# Side-chain swaps in a minibinder against an AHH domain-containing protein

The starting design is a 71-residue, four-helix minibinder modelled against an AHH domain-containing protein from Gammaproteobacteria.

Target sequence: MLSANRGPKLSNTCDHHIVPWFDDKSAACSRSRLRLAAWGIDIDHEANGVWLPRFRCHIPHDGIPTKVAHSQTHTMVYYLNVDSLLRDTIAEGLGRTGIIDTLREVGEMLHDGDFPVNRLI

Starting binder: SDEAAEEFEKLIEERAEFRKKARAELGDDASIKEVSKLLSKNPEFKKLLKRMIKAAPGLSEKEKIEALLRM

Co-folded model of the target and the binder:
Amino acid sequence: MLSANRGPKLSNTCDHHIVPWFDDKSAACSRSRLRLAAWGIDIDHEANGVWLPRFRCHIPHDGIPTKVAHSQTHTMVYYLNVDSLLRDTIAEGLGRTGIIDTLREVGEMLHDGDFPVNRLI
Amino acid sequence: SDEAAEEFEKLIEERAEFRKKARAELGDDASIKEVSKLLSKNPEFKKLLKRMIKAAPGLSEKEKIEALLRM
Repeated sequence: MLSANRGPKLSNTCDHHIVPWFDDKSAACSRSRLRLAAWGIDIDHEANGVWLPRFRCHIPHDGIPTKVAHSQTHTMVYYLNVDSLLRDTIAEGLGRTGIIDTLREVGEMLHDGDFPVNRLI
Repeated sequence: SDEAAEEFEKLIEERAEFRKKARAELGDDASIKEVSKLLSKNPEFKKLLKRMIKAAPGLSEKEKIEALLRM
């Protein structure tokens, strides 16, 4: 079970998969899932999760400073950002630990409202 | 098409070089956020990202227009 957040689960949130466990329409998502599998990282690994407000109407959220709800992450731009960052990590030879660190950083950026879902990075 | 996919892969490699250079300038422990903030001010990087959007497989013309407008 995913949990990048500590403490009790806040209202109006969901456990967001940074790399989605299901999406049959995006090669970027498929590549990211294959990268996690290749390095022995379960899709439900705690680093691949972050609590986000479920819908746009839950923002601003009392406990999570994000500007992006879970429902707003279903964009090709978001998938490409994640795919590209994992690719960079692997190309730099940072290994499994590097991939976990990348996921944690993406999760922190999502939580803090700093990870773009409509702008490439 | 095969040509578009090859162009996109070359652009991804160019992006990786920009990000690597930015990390070298900021220090090897620079965060993704810090690197992205530095690169957001680089007009050549912005031009590269626009080319990536235009070449991206799996984006409709409407999605490309919307992504370009948000840059």

The binder's first helix forms salt bridges with target Arg87, Asp88 and Glu92. Its second rests against target Leu85, Glu105 and Met109, while its third and fourth meet the target's C-terminal loop, Asn118 to Ile121.

All structures and binding effects described here are computed, not measured. Each round applies swaps to the reference, the best binder so far, which is initially the starting design.

## Round 1: Arg15Tyr, Arg19Ile, Ser31Asn and Ile53Val

Binder Arg15 and Arg19 both pair with target Asp88, and Arg15 also hydrogen-bonds to the backbone of target Ile121. Ser31 grazes target Glu105, and Ile53 contacts target Leu120. Predicted affinity decreases sharply, and no reliable pose emerges. Removing both positive charges from Asp88 is a plausible cause, though the swaps cannot be separated.

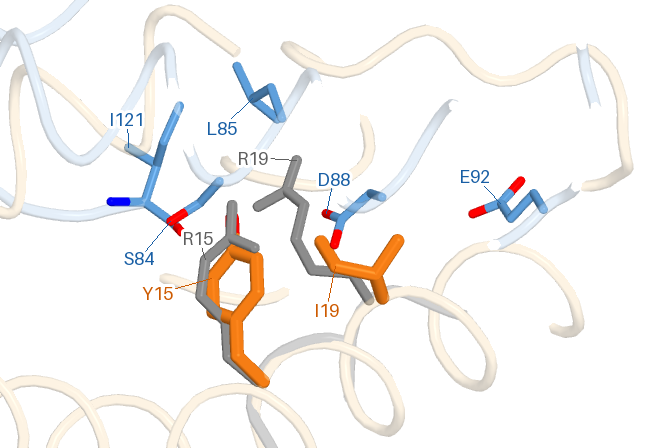
Arg15Tyr and Arg19Ile overlaid on the reference pose near target Asp88 and Ile121, with old side chains gray, new ones orange and target residues blue. Each close-up shows one of several predicted models, with close polar atoms joined by dashes; the description keeps to bonds found in a majority of the models.

## Round 2: Arg15His, Ala16Arg, Ile32Lys and Lys33Met

Binder Arg15 pairs with target Asp88, which Ala16 only brushes. On helix 2, Ile32 nestles against target Leu85, Glu105 and Met109, and Lys33 bridges to target Asp114. The variant comes out far behind in the prediction and cannot be placed confidently. Lysine may suit the largely hydrophobic site poorly, and methionine cannot keep a salt bridge.

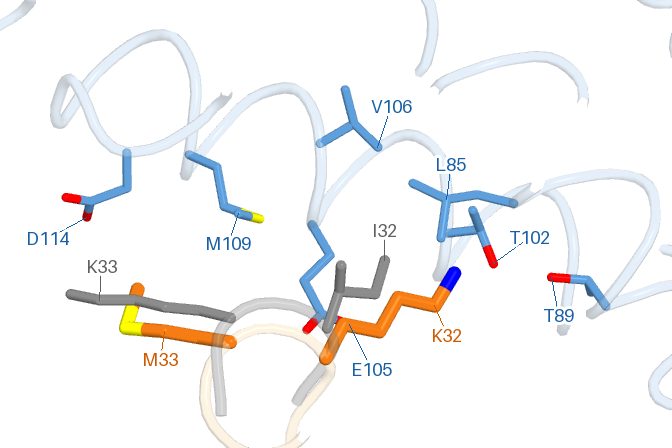
Ile32Lys and Lys33Met overlaid on the reference pose beside target Leu85, Met109 and Asp114.

## Round 3: Phe8Leu and Arg19Ile

In helix 1, Phe8 lies against target Leu80 and Arg19 pairs with target Asp88. A large decrease in predicted affinity follows, with the binding mode unresolved. The smaller leucine may cover Leu80 less well, while isoleucine offers Asp88 no charge.

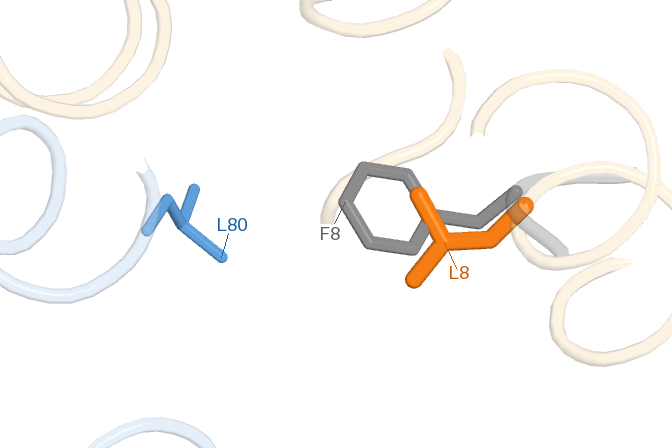
Phe8Leu overlaid on the reference pose next to target Leu80.

## Round 4: Ile12Val and Ile32Leu

Binder Ile12 leans on target Arg87, and Ile32 sits between target Leu85 and Met109. Conservative as the swaps are, predicted affinity decreases steeply and the pose is uncertain. Valine is shorter and leucine branches differently, so either could disturb a close fit.

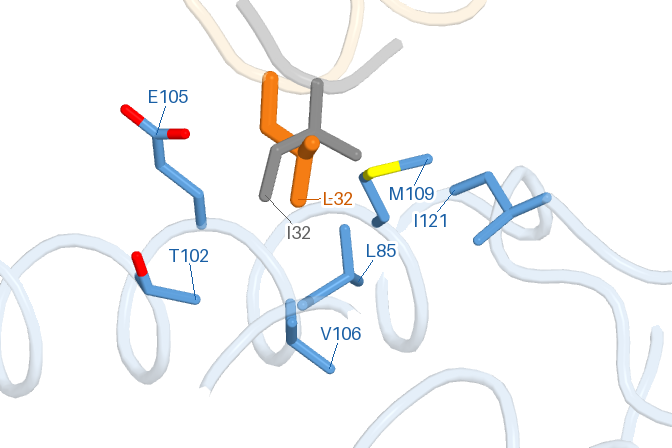
Ile32Leu among target Leu85, Glu105 and Met109.

## Round 5: Ile32Leu and Leu59Ile

The swap at Ile32, beside target Leu85 and Met109, now accompanies one at Leu59, a loop residue touching target Met76. This pair also falls far behind in the prediction, without a dependable pose. The shared Ile32Leu suggests that shape matters at position 32, although it is never tested alone.

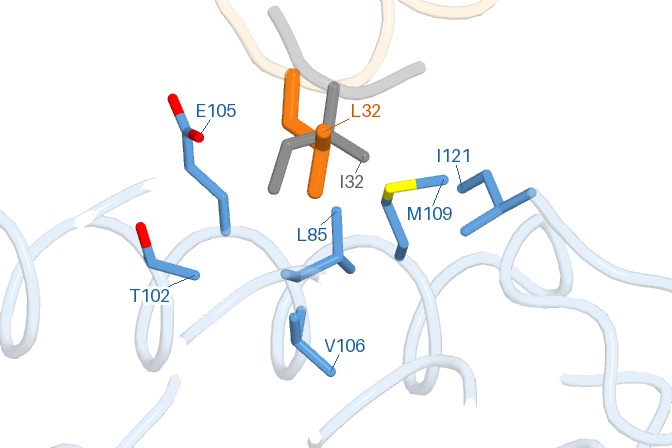
Ile32Leu with target Leu85, Val106 and Met109.

## Round 6: Phe8Ser, Arg19Met, Ile32Glu and Phe45Tyr

These binder residues contact target Leu80, Asp88, Leu85 and Ile121, respectively. Predicted affinity decreases greatly, and the model finds no convincing placement. Serine gives up an aromatic surface, methionine gives up a charge, and glutamate would approach target Glu105, so several explanations compete.

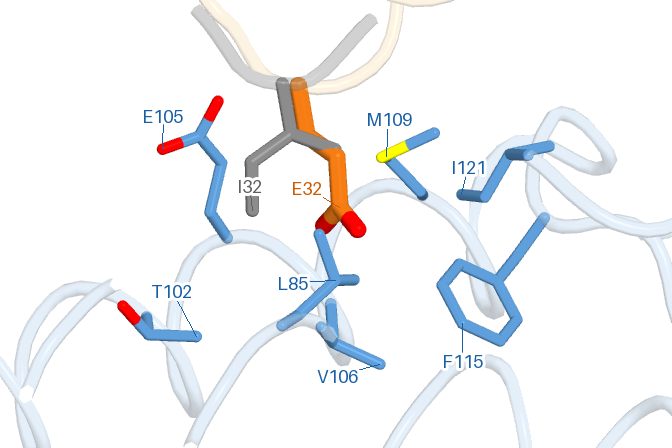
Ile32Glu overlaid on the reference pose near target Leu85, Glu105 and Met109.

## Round 7: Glu9Asp, Phe45Tyr, Ala56Ser and Arg70Ser

Binder Glu9 forms a salt bridge with target Arg87, Phe45 contacts target Ile121, Ala56 skims target Leu80, and Arg70 rests on target Asn118. The design comes out behind in the prediction. Tyr45 and Ser70 hydrogen-bond to the backbones of Ile121 and Asn118, respectively, and Ser56 still skims Leu80. However, the shorter Asp9 scarcely reaches Arg87, and binder Arg15 loses its bond to Ile121. These losses may outweigh the gains.

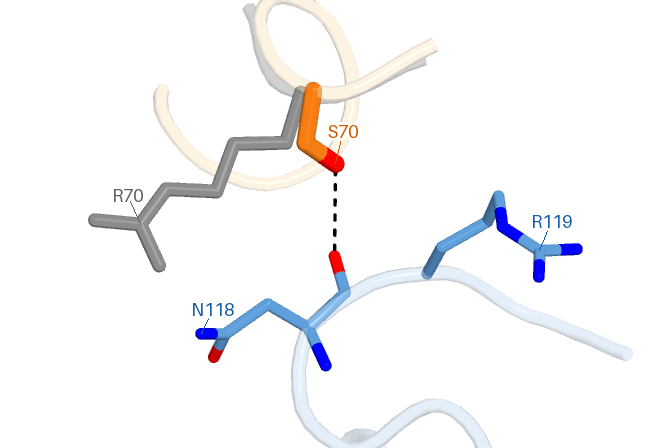
Arg70Ser beside target Asn118 and Arg119.

## Round 8: Arg23Asn and Leu49Ser

Arg23, on helix 1, pairs with target Glu92, while Leu49, on helix 3, contacts target Leu120. Predicted affinity decreases. Asn23 holds no lasting contact, and Ser49 still touches Leu120 but offers little nonpolar surface. Both changes plausibly contribute.

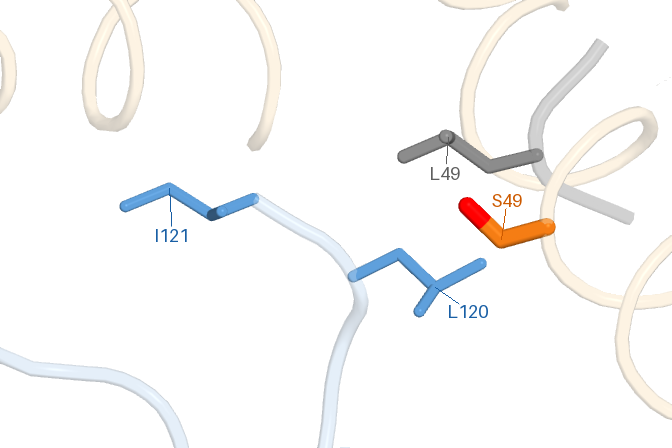
Leu49Ser next to target Leu120 and Ile121.

## Round 9: Ala16Asp and Ser31Asp

Binder Ala16 and Ser31 make only glancing contact with target Asp88 and Glu105, respectively. The prediction puts this variant far behind and yields no trustworthy pose. Each swap brings an acid near a target acid, so repulsion at one site or both may contribute.

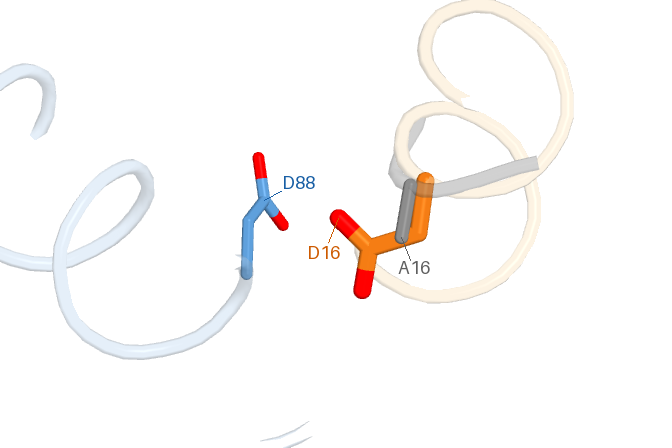
Ala16Asp overlaid on the reference pose beside target Asp88.

## Round 10: Glu9Gln and Leu49Trp

Binder Glu9 pairs with target Arg87, and Leu49 lies against target Leu120. The result is a decrease in predicted affinity. Trp49 contacts both Arg119 and Leu120 of the target and hydrogen-bonds to the latter's backbone, while Gln9 keeps only a neutral hydrogen bond to Arg87. The missing salt bridge may be the cost, as in round 7, though tryptophan's bulk could also matter.

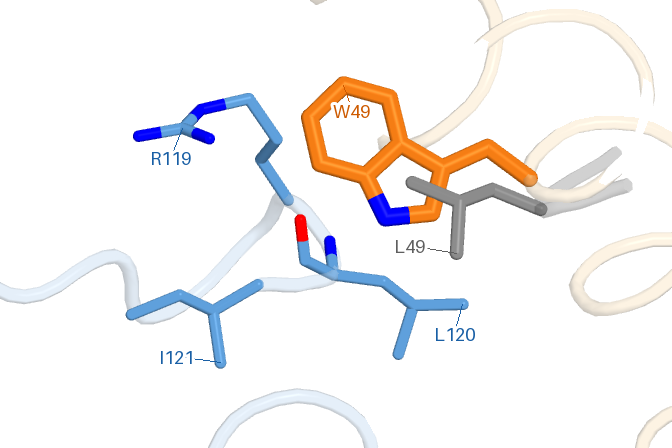
Leu49Trp with target Arg119, Leu120 and Ile121.

## Round 11: Ile32Tyr and Leu59Met

Binder Ile32 occupies the site at target Leu85 and Met109, and Leu59 touches target Met76. Predicted affinity decreases heavily, leaving the pose undetermined. Tyrosine may be too large for a site that seems to fit isoleucine closely, but Met59 cannot be excluded.

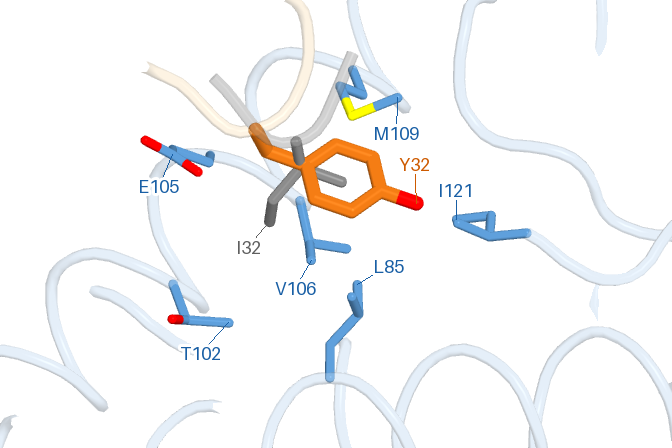
Ile32Tyr among target Leu85, Glu105 and Met109.

## Round 12: Arg19Lys and Phe45Leu

Binder Arg19 bridges to target Asp88, and Phe45 covers target Ile121. The variant ends up far behind in the prediction, with no settled binding mode. Lysine keeps the charge, so arginine's reach and hydrogen-bonding geometry, or the aromatic ring at 45, may be what is missed.

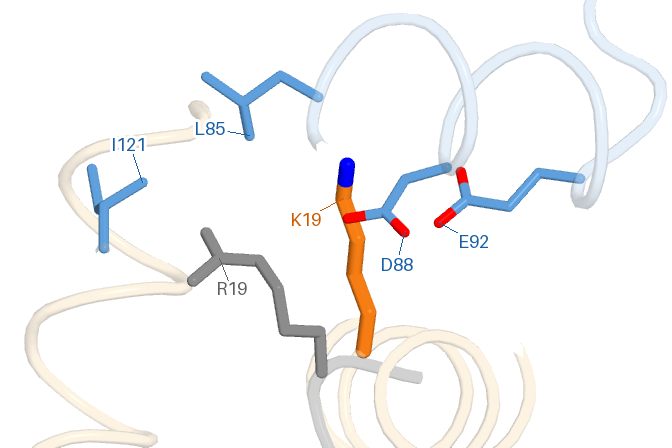
Arg19Lys overlaid on the reference pose near target Asp88 and Glu92.

## Round 13: Arg15Met and Ser31Asn

Binder Arg15 engages target Asp88 and the backbone of target Ile121, whereas Ser31 hardly meets target Glu105. Predicted affinity decreases by a wide margin, and the complex is modelled without confidence. Methionine can make neither of arginine's polar interactions, which may matter in this context, although Asn31 could share responsibility.

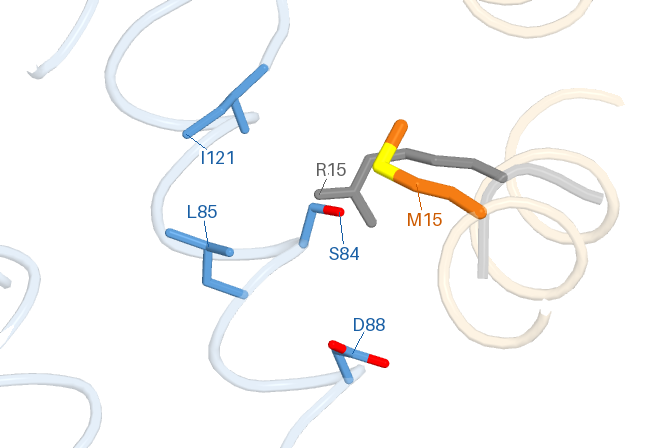
Arg15Met overlaid on the reference pose near target Asp88 and Ile121.

## Round 14: Ala67Leu and Met71Gln

Ala67, on helix 4, just grazes target Val77 and Asn118, and the binder's terminal Met71 has no persistent contact. This design comes out ahead in the prediction and becomes the reference. Leu67 now rests on Val77 and Asn118, while Gln71 lies against target Arg119 and hydrogen-bonds to the backbone of target Leu120. Both swaps appear to add contact where little existed.

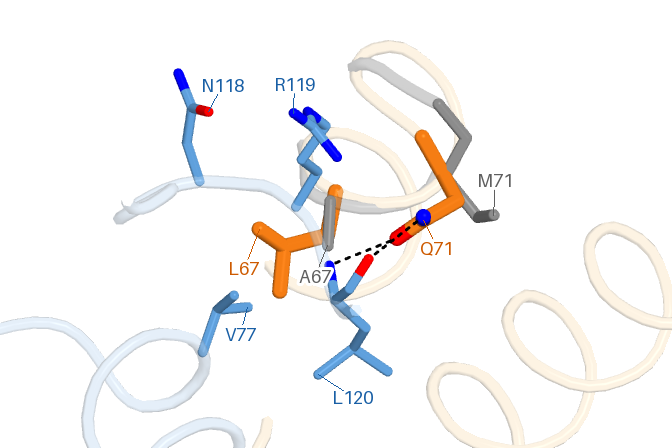
Ala67Leu and Met71Gln with target Val77, Asn118, Arg119 and Leu120.

## Round 15: Arg19Leu and Gln71Met

Binder Arg19 pairs with target Asp88, and Gln71 holds target Arg119 and Leu120. Predicted affinity decreases, so the reference stands. Leu19 touches Asp88 without a salt bridge, and Met71 disengages. Elsewhere, binder Arg15 and Arg23 pack closer to their acidic partners, but Phe8, Glu13 and Met52 lose target Leu80, Arg87 and Leu120, respectively. The forfeited polar bonds probably contribute.

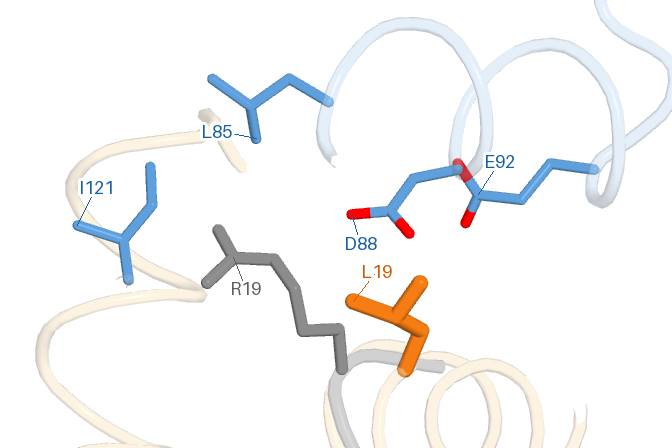
Arg19Leu near target Leu85, Asp88 and Glu92.

## Round 16: Ile53Leu and Pro57Gly

Ile53, on helix 3, contacts target Leu120, and Pro57, in the following loop, brushes target Met76. The variant trails far behind in the prediction and lacks a credible pose. Glycine could loosen the loop, or leucine could fit Leu120 less well, but no contacts are available to decide.

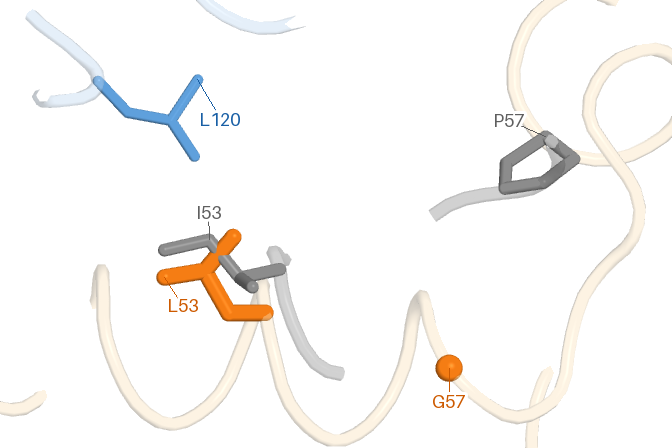
Ile53Leu and Pro57Gly with target Leu120.

## Round 17: Ala16Gln and Ala56Ile

Binder Ala16 barely reaches target Asp88, and Ala56 makes no stable contact in the current reference. Predicted affinity increases, and both swaps are carried forward. Gln16 lies along target Arg87 and hydrogen-bonds to its backbone, while Ile56 meets target Leu80. The longer side chains seem to fill gaps, outweighing a lost contact between binder Ile32 and target Thr102.

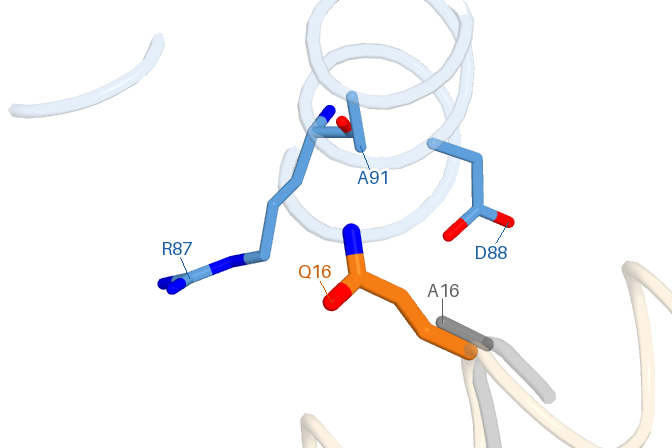
Ala16Gln beside target Arg87, Asp88 and Ala91.

## Round 18: Gln16Asp and Arg23Lys

Binder Gln16 bonds to the backbone of target Arg87, and Arg23 pairs with target Glu92. Predicted affinity is essentially unchanged, and the reference is kept. Lys23 preserves the salt bridge. Asp16 gains one with Arg87 but sits close to the like-charged target Asp88, while binder Arg15 loses its bonds to Asp88 and target Ile121. Gains and losses may cancel, and Asp16 alone seems insufficient to explain round 9.

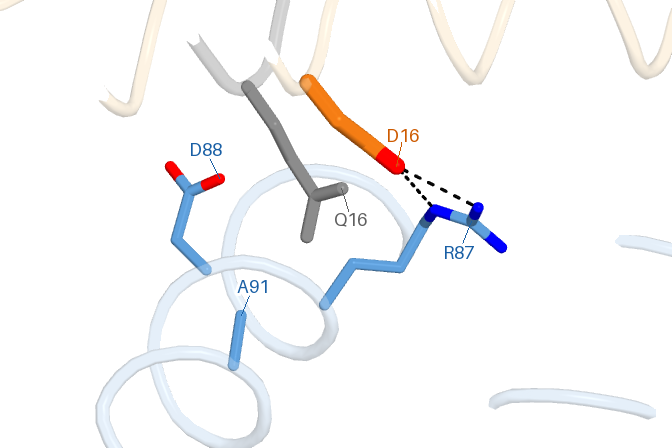
Gln16Asp among target Arg87, Asp88 and Ala91.

## Round 19: Ile12Lys, Arg15Gln, Gln16Tyr and Phe45Tyr

Binder Ile12 and Gln16 both touch target Arg87. Arg15 contacts target Ser84, Asp88 and Ile121, and Phe45 also rests on Ile121. The combination comes out ahead in the prediction and becomes the reference.

Lys12 forms a salt bridge with target Asp83, despite the nearby positive charges of target Arg31 and Arg87. Tyr16 spreads over target Asp88, Ala91 and Glu92, hydrogen-bonding to the last. Gln15 makes little contact, but Tyr45 bonds to the Ile121 backbone and binder Arg19 gains a hydrogen bond to Ser84. These interactions may compensate for losing Arg15, although no swap can be credited individually.

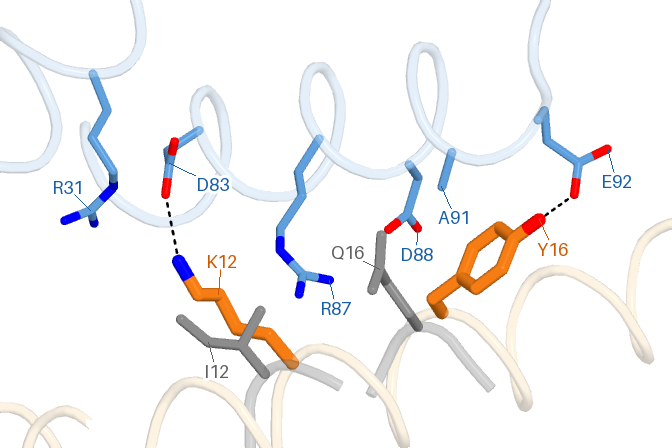
Gln16Tyr and Ile12Lys with target Arg31, Asp83, Arg87, Asp88, Ala91 and Glu92.

## The resulting design

The best design overall is that of round 19, carrying Ile12Lys, Arg15Gln, Ala16Tyr, Phe45Tyr, Ala56Ile, Ala67Leu and Met71Gln. It is far ahead of the start in predicted affinity, with a confidently modelled interface.

Final binder: SDEAAEEFEKLKEEQYEFRKKARAELGDDASIKEVSKLLSKNPEYKKLLKRMIKAIPGLSEKEKIELLLRQ

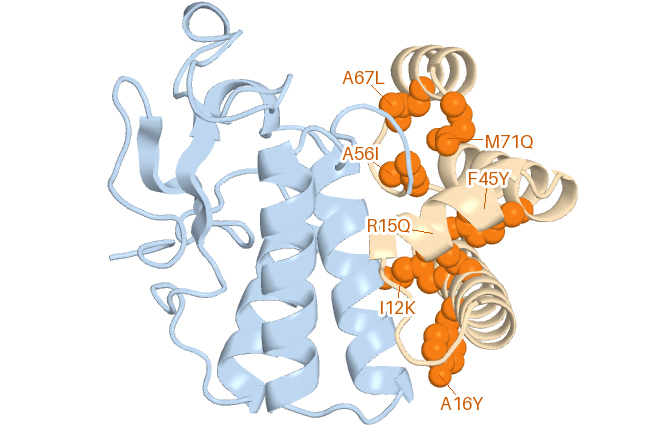
The final complex, with the target pale blue, the binder pale orange and side chains that differ from the start as orange spheres.

## What the target asks of a binder

Because swaps always come in groups, these preferences are inferences. Along helix 1, the predictions favor complementary charges: glutamates at binder positions 9 and 13 for target Arg87, arginine at 19 for target Asp88, and arginine or lysine at 23 for target Glu92. Lys12, facing target Asp83, and Tyr16 belong to the best combination, the only one in which replacing Arg15 is tolerated.

On helix 2, they favor Ile32 against target Leu85 and Met109, with Lys33 reaching target Asp114. Hydrophobic side chains at binder positions 8 and 56 cover target Leu80, those at 49 and 53 cover target Leu120, and leucines at 59 and 67 meet target Met76 and Val77. The backbone of the target's C-terminal loop offers hydrogen bonds to binder Tyr45 and Gln71.

The predictions disfavor replacing binder Ile32 or Arg19, even with similar residues, shortening or neutralizing Glu9, and adding acids at 16 and 31 together. They favor preserving these anchors while extending underused positions, such as 16, 56, 67 and 71, toward the target.